# Designing a minibinder for a glycosyl transferase family 28 domain protein

The target is a glycosyl transferase family 28 C-terminal domain-containing protein from Gammaproteobacteria.

Target sequence: MILLLLGTNPYPFNRLLHAVDEWAKNNDQYIVAQTGHTPTDNVSIECHDFVDYSQIIEWIKQAEIVICQGGFGSIKDCIKYNKSIIAVPRNPEYNECQDSQIELVEALAEEGRIIPLYDVENLHDVIKQAVKFSPPESMISEIPVLVADTINEYIGLASK

Starting minibinder: SDKELEELIRRALIFNSEKIVESDDNDKDLEEIARELVKAVPEISEEEMLRRVKKVFEKMDDR

Here is the predicted structure of the unmutated complex.
Amino acid sequence: MILLLLGTNPYPFNRLLHAVDEWAKNNDQYIVAQTGHTPTDNVSIECHDFVDYSQIIEWIKQAEIVICQGGFGSIKDCIKYNKSIIAVPRNPEYNECQDSQIELVEALAEEGRIIPLYDVENLHDVIKQAVKFSPPESMISEIPVLVADTINEYIGLASK
Amino acid sequence: SDKELEELIRRALIFNSEKIVESDDNDKDLEEIARELVKAVPEISEEEMLRRVKKVFEKMDDR
């Protein structure tokens, strides 16, 4: 099973939903989608708009691959269960969110925590990568203890 | 401006993203970030900075 999580963001994520639905037609894959506020007219994959959080966690546990929108909460839930994660950042230029998720997804991808998908045309190749992915163990002990000290330095450089 | 402060807070949260996703206690992480941000924006109290950090984090938490 592949799980698609669009989250509860009030902005629709049509770009991702339709790319996954089209991919499913050509790959005969069982996909369950939590779609939230994204309209599901003419979508053939199994869609659920809103479900209890316990149901989300149950689907995460069952999934071989999770395709999720690039929110902190969605990604954190998937990391907690050590899943192969494809994270797709919402982009305000497509009216998908108020604030871009691209920088967050880039940061977590650089640390090897997730597989990023920026252009949905690459969905097939990224799914193939996710099948081969051996996710890191849930206990990453190498997280730098001095991350807060490093931000102090960058705040001084990045201030207006 | 509130917009510039919000963007600074957002950048600080992204910079700490690995720690935040691994942590069981994000409230403590947000307190640390607020304390550091006050050094760059001294006209805002630590309490008010934490309130603003929590508000931005809630938007980004986007579950």

All structures and outcomes here are computed predictions of the interface and its quality, and none has been tested by experiment.

## Helix 1 and its surroundings

What happens when the starting design takes N16I/S17H/I20D? It scores far below the parent sequence, the best design so far, and has no reliable predicted placement on the target. In the parent, binder Ser17 rests against target Phe72 and Leu108, binder Ile20 also meets Phe72, and binder Asn16 grazes target Val147. A bulky histidine and a charged aspartate plausibly suit this hydrophobic patch poorly, though the three mutations cannot be judged separately.

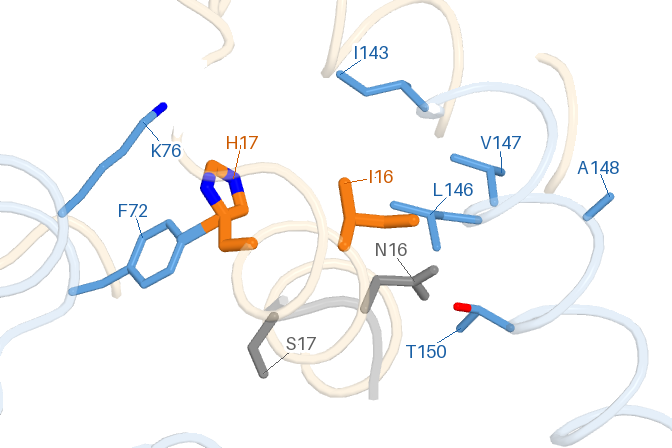
N16I and S17H near target Phe72, Leu146 and Val147, with old side chains in gray, new ones in orange and target residues in blue. These views use one predicted model apiece and draw its polar contacts as dashes; the description keeps to bonds found in a majority of the models.

How does I14A/K19N fare? The pair scores below the parent sequence, and its position on the target becomes uncertain. Binder Ile14 lies against target Glu103 and Leu104, while binder Lys19 only brushes target Ile143. Alanine offers much less surface than isoleucine, so lost packing at position 14 is a reasonable guess.

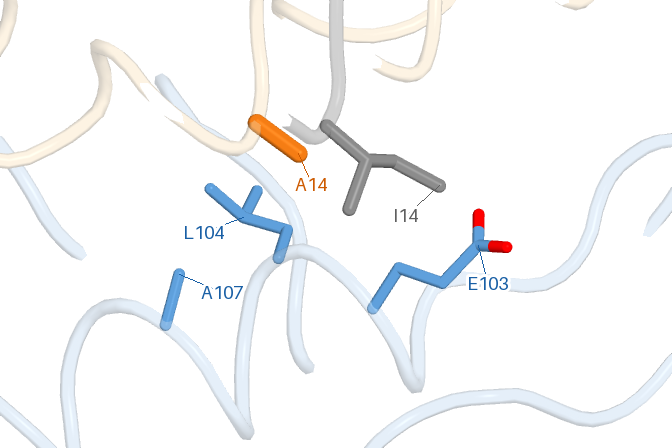
I14A beside target Glu103, Leu104 and Ala107.

What comes of E22F/M60L/R63Y? This variant also falls below the parent, with no dependable docked structure. Binder Glu22 and Arg63 form salt bridges with target Arg113 and Asp77 respectively, and the aromatic replacements cannot supply those charges. Binder Met60 leans on target Phe72 and shares a backbone hydrogen bond with it. This round does not reveal which change matters.

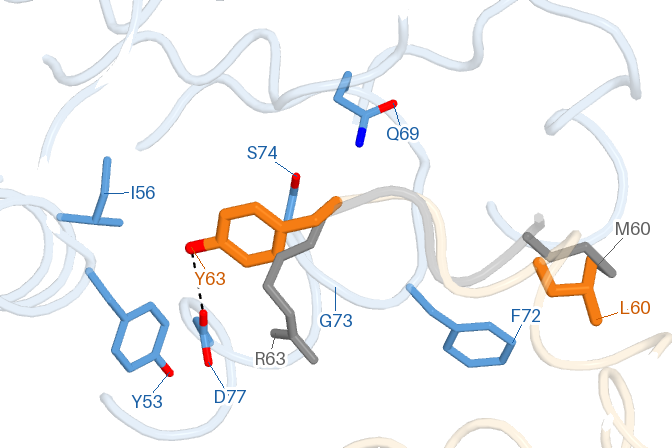
R63Y and M60L near target Phe72, Gly73 and Asp77.

Where does R10L/I14N leave the design? Far below the parent sequence, and without a trustworthy arrangement of the two chains. Binder Arg10 pairs with target Glu103, and binder Ile14 covers both that residue and Leu104. The mutations remove a complementary charge and put a polar amide beside a leucine, so they may undermine the same patch in two ways.

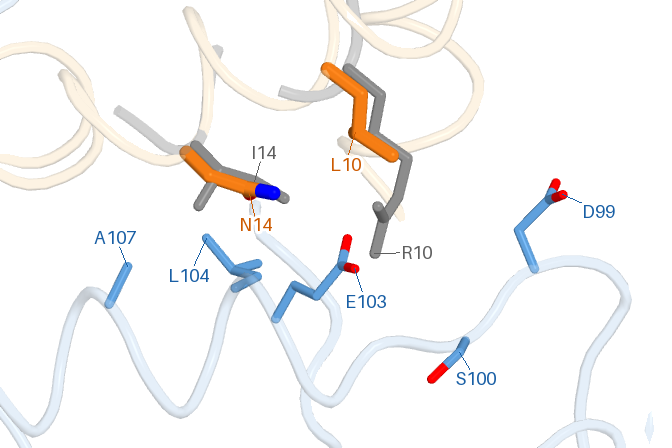
I14N and R10L near target Asp99, Glu103 and Leu104.

What is the effect of R11V/F15Y/V21G? The score drops far below the parent's, and the prediction settles on no clear complex. Binder Arg11 has no lasting target contact and binder Phe15 touches target Thr150, whereas binder Val21 nestles among target Phe72, Ile79 and Leu108. Glycine leaves nothing to fill that space and tends to loosen helices, making V21G the likeliest cause.

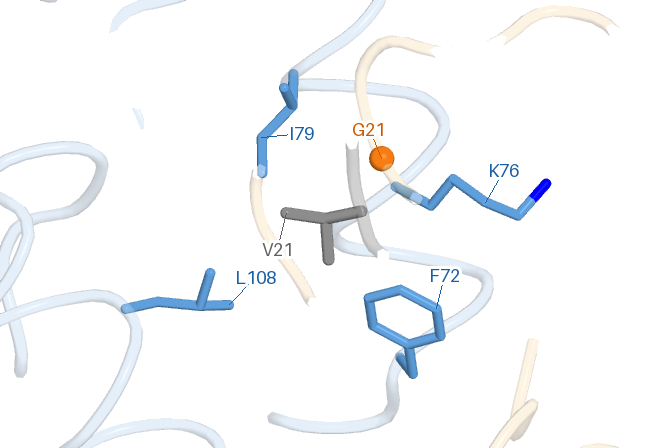
V21G among target Phe72, Lys76, Ile79 and Leu108.

What does V21P do alone? It scores far below the parent sequence, again with no convincing placement. This time the loss belongs to binder position 21. Proline lacks the backbone NH that a helix uses for hydrogen bonding, so it probably distorts helix 1 just where valine meets target Phe72, Ile79 and Leu108.

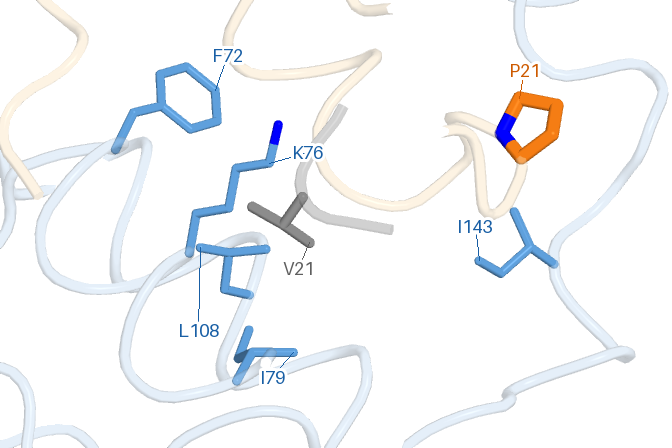
V21P laid onto the earlier design's pose, near target Phe72, Ile79 and Leu108.

How about I14F/L37S? The result is far below the parent, and the binding geometry is unresolved. Phenylalanine may be the wrong shape for the space that binder Ile14 occupies against target Glu103 and Leu104. Binder Leu37, in helix 2, makes no consistent target contact here, but exchanging it for serine could weaken the binder's own hydrophobic core.

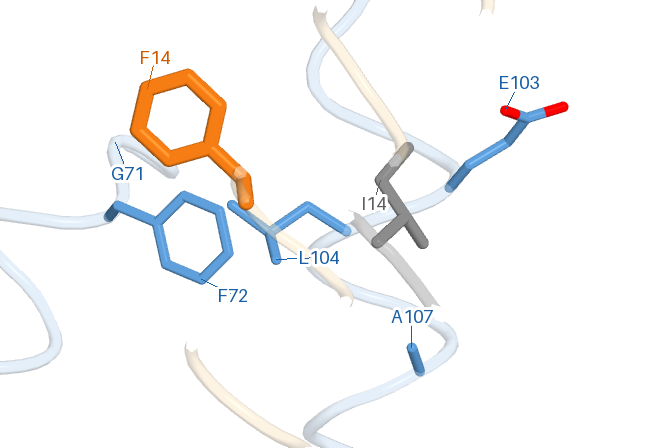
I14F laid onto the earlier design's pose, near target Phe72, Glu103 and Leu104.

What follows from R10Q/L13Y/K39Y? This design lands far below the parent sequence and cannot be placed with confidence. Glutamine gives up the salt bridge between binder Arg10 and target Glu103, and tyrosine adds bulk where binder Leu13 just reaches target Phe72. Either could contribute, while binder Lys39 has no regular target contact to lose. The starting design remains the parent.

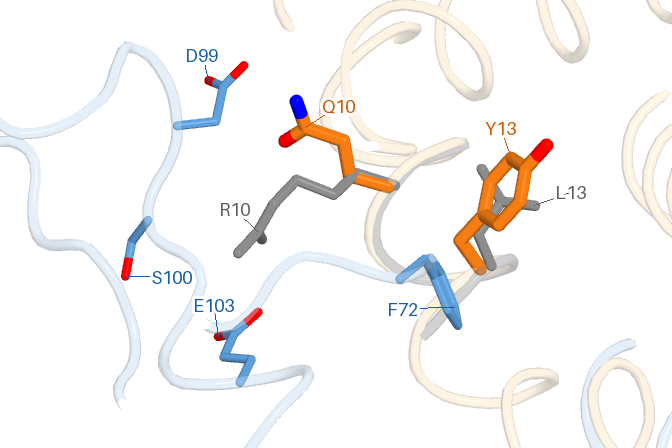
R10Q and L13Y laid onto the earlier design's pose, near target Phe72, Asp99 and Glu103.

## The binder's tail, helix 3 and nearby surfaces

What does F15A/R63I change? The pair scores about level with the parent sequence and is not kept. Where binder Phe15 rested on target Thr150, alanine only skims Leu146 and Thr150, and binder Asn16 now settles against Leu146. Binder Ile63 loses the salt bridge to target Asp77, but stays against Gly73 and hydrogen bonds through its backbone to target Thr8. Neither the ring nor the salt bridge appears essential, although the new contacts may compensate.

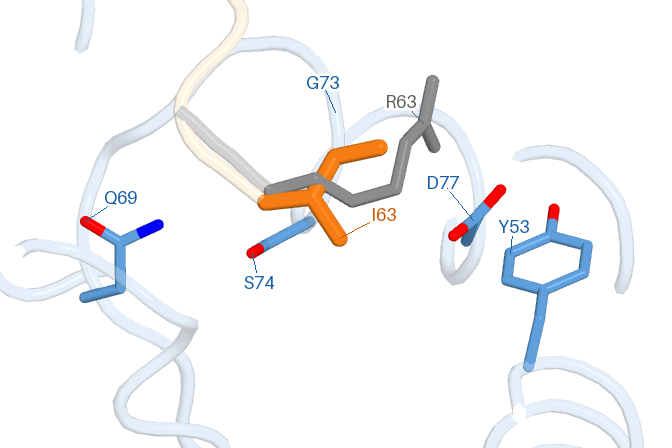
R63I near target Tyr53, Gly73 and Asp77.

How does D61Y compare? It scores above the parent sequence and takes its place. Binder Asp61 hydrogen bonds to the backbone of target Gly73. Tyrosine keeps a backbone link to Gly73, adds one to target Phe72, and lies against both residues. Glycine has no side chain to get in the way, so a flat ring can probably cover this surface better than a small, charged carboxylate.

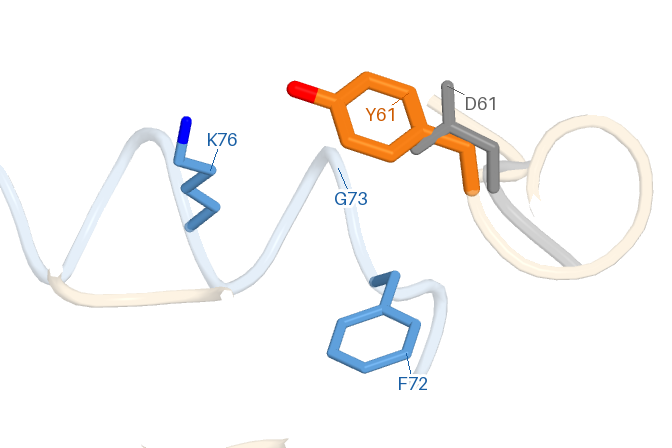
D61Y beside target Phe72, Gly73 and Lys76.

With Tyr61 in the binder, what does E36L/F57L do? It scores far below the new parent. Binder residue 36 touches target Val147 before and after, and binder residue 57 likewise stays on target Phe72, so the contacts do not explain the drop. Leucine might fit Phe72 or the binder's core less well than phenylalanine does, but neither mutation is tested alone.

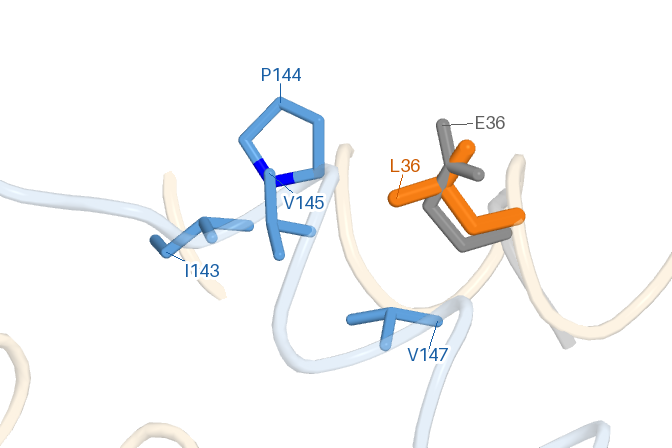
E36L near target Ile143, Pro144 and Val147.

## The target-facing sides of helices 1 and 2

What is the outcome of E18K/I20P/L37K? The design comes in far below the parent sequence, with no credible docking. Binder Glu18 sits near the like charge of target Glu111 but also pairs with target Arg113, so lysine would trade one repulsion for another. Proline threatens helix 1 where binder Ile20 meets target Phe72. Lysine also brings a charge to binder position 37, where leucine lightly touches target Val147. Any of these could be responsible.

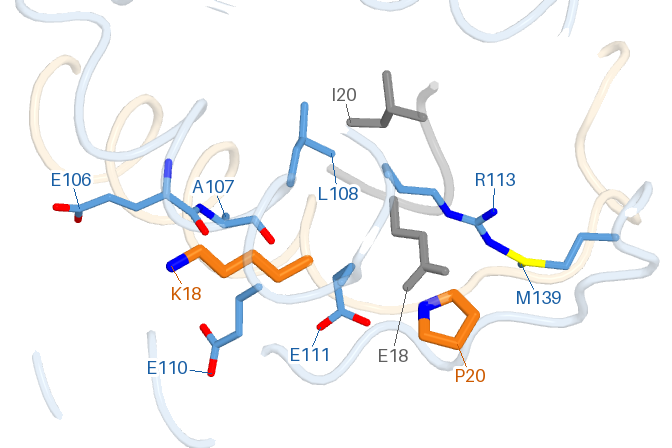
E18K and I20P laid onto the earlier design's pose, near target Leu108, Glu111 and Arg113.

What does F15Y do by itself? It roughly ties with the parent, which stays in place. Binder Phe15 now makes only glancing contact with target Leu146 and Thr150, and tyrosine sits more fully on Leu146 without a clear benefit. This suggests that F15Y is not what drives the loss in R11V/F15Y/V21G, although the parent has changed since that round.

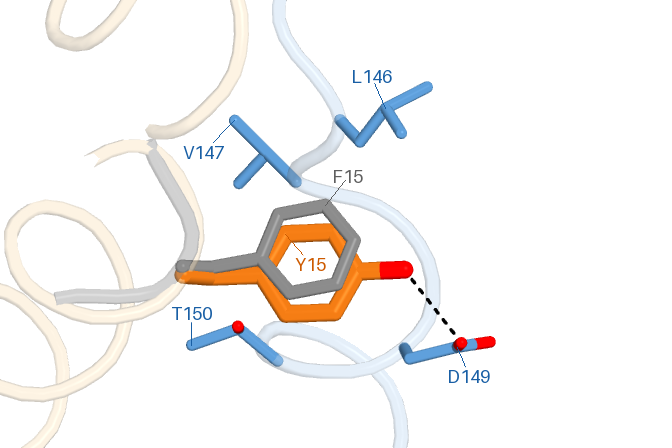
F15Y near target Leu146, Asp149 and Thr150.

How does S1G/S17A/I20L turn out? It scores above the parent sequence, and all three mutations carry forward. Binder Ala17 keeps serine's contact with target Leu108 but no longer reaches Phe72. Binder Leu20 stays on Phe72 and gains a backbone hydrogen bond to target Lys76, while binder residue 1 has no stable contact in either form. Elsewhere, binder Asp62 moves against target Gly71, and the side chain of binder Met60 leaves Phe72.

Alanine and leucine are both nonpolar and favor helices, which may suit this patch better than the histidine and aspartate tried earlier. The gain belongs to the set as a whole.

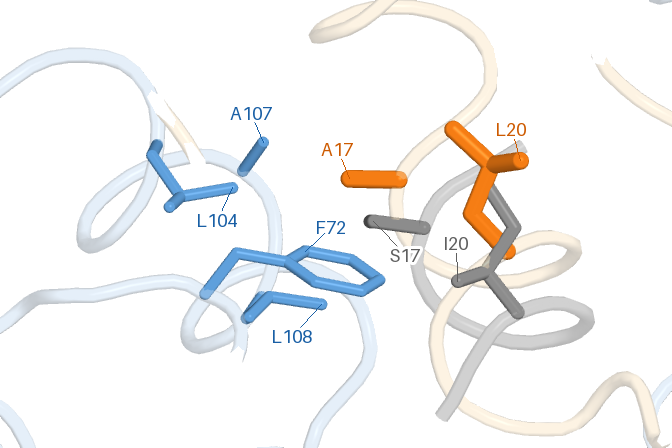
S17A and I20L near target Phe72, Leu104 and Leu108.

What happens with R10Y/I14M/E36V? The trio scores below the updated parent. Binder Tyr10 touches and hydrogen bonds to target Glu103, but loses arginine's salt bridge and its hydrogen bond to the backbone of target Ser100. Binder Met14 reaches target Leu104 as well as Glu103. Binder Val36 meets target Leu146, where glutamate grazed Ile151.

Around these mutations, binder Arg11 takes over the pairing with Glu103, and binder Glu32 meets target Ile143. Binder Val21 exchanges its packing against target Lys76 for a backbone hydrogen bond. With both gains and losses, the contacts give no single explanation.

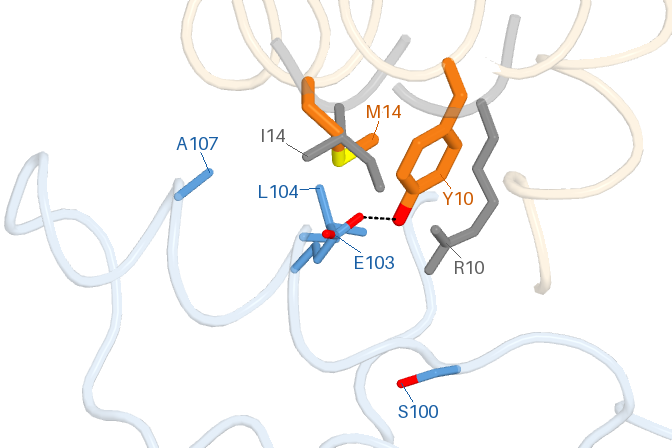
I14M and R10Y near target Ser100, Glu103 and Leu104.

Where does F15R/E18A place the design? Above the parent sequence, so it becomes the new parent. Binder Arg15 keeps phenylalanine's contact with target Leu146, extends along Asp149, hydrogen bonds to Thr150 and forms a salt bridge with Glu153. Binder Ala18 still touches target Glu111, without facing it with a like charge. In helix 2, binder Asp29 and Glu32 come against target Ile143, and binder Ile33 against Val147. Both mutations plausibly improve the charge match with acidic parts of the target, though their shares are unknown.

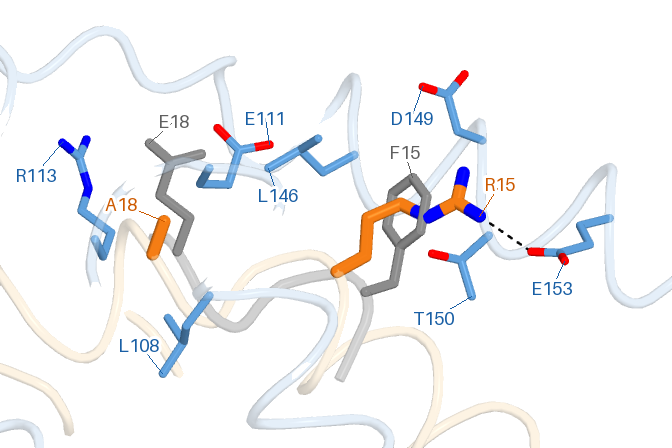
F15R and E18A near target Glu111, Leu146, Thr150 and Glu153.

What does R11K/A12V/M60L bring? It scores on a par with the parent and is not adopted. Binder Lys11 lies against target Tyr154 as arginine does, and binder Val12 adds target Val147 to alanine's contact with Thr150. Binder Leu60 preserves the backbone hydrogen bond to target Phe72, which needs no particular side chain. Binder Arg10 gains a hydrogen bond to the backbone of target Ser100, while binder Arg15 and Asp62 lose their packing on target Asp149 and Gly71 respectively. These small shifts may cancel out.

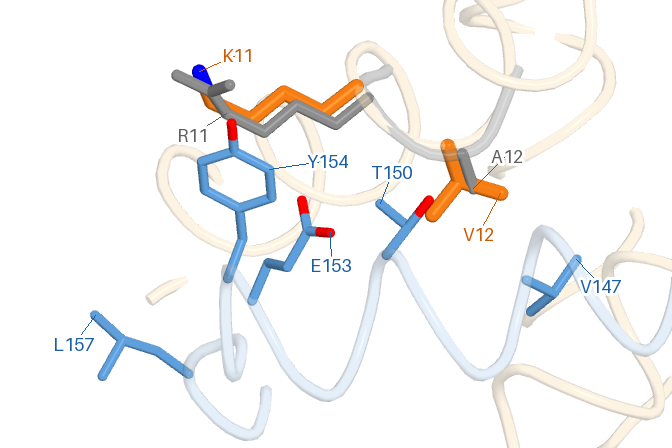
R11K and A12V near target Val147, Thr150 and Tyr154.

How does E36T perform? Its score is much the same as the parent's, and the mutation is not retained. Binder Glu36 rests on target Pro144 and Val147, while the shorter threonine reaches only Val147. Neither the negative charge nor the Pro144 contact seems to count for much here.

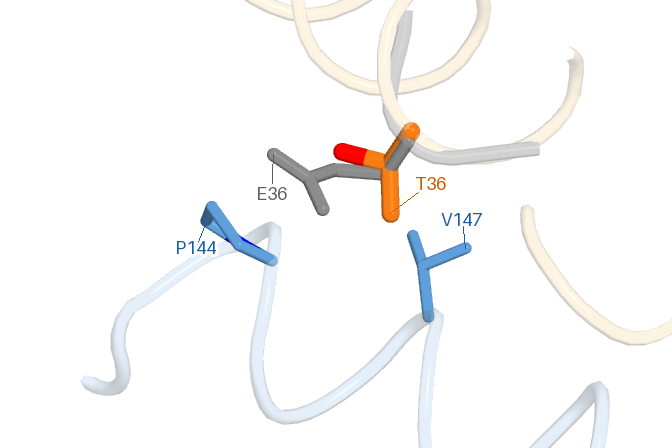
E36T beside target Pro144 and Val147.

## The whole interface

The best design overall carries S1G/F15R/S17A/E18A/I20L/D61Y. It scores far above the starting design, and its interface is predicted with confidence.

Final sequence: GDKELEELIRRALIRNAAKLVESDDNDKDLEEIARELVKAVPEISEEEMLRRVKKVFEKMYDR

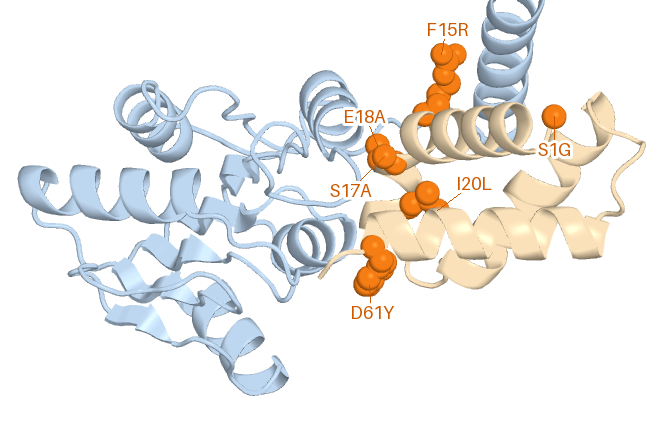
The final complex, with the target in pale blue, the binder in pale orange and side chains that differ from the start as orange spheres.

## What this target wants from a binder

The predictions favor an intact helix 1 with nonpolar side chains facing target Phe72, Ile79 and Leu108. Binder Ala17 is small, Leu20 covers Phe72, and Val21 fits among all three target residues. At the binder's other end, Phe57 and Tyr61 also meet Phe72, and tyrosine in place of aspartate at 61 is the one gain traced to a single mutation. Binder Asp62 adds hydrogen bonds to target Asn9 and Gln101.

Around this patch, the favored designs match the target's charges. Binder Arg10 pairs with target Glu103, Arg15 with target Glu153, and Glu22 with target Arg113, while neutral Ala18 sits beside target Glu111. Binder Ile14 supplies medium-sized nonpolar packing against Glu103. Binder Leu8, Ile33 and Leu37 contribute hydrophobic contact along the target helix bearing Val147, Ile151 and Tyr154.

The predictions argue most directly against proline at binder position 21. Glycine there, histidine at 17, and aspartate or proline at 20 also appear only in designs that score far below their parents. Every round that replaces binder Arg10, Ile14, Glu22, Leu37 or Phe57 scores lower too, though always with other mutations present, so keeping these residues is a precaution. There is more room at binder position 15, which accepts several side chains, at 36, which tolerates threonine, and probably at 11, 12, 60 and 63.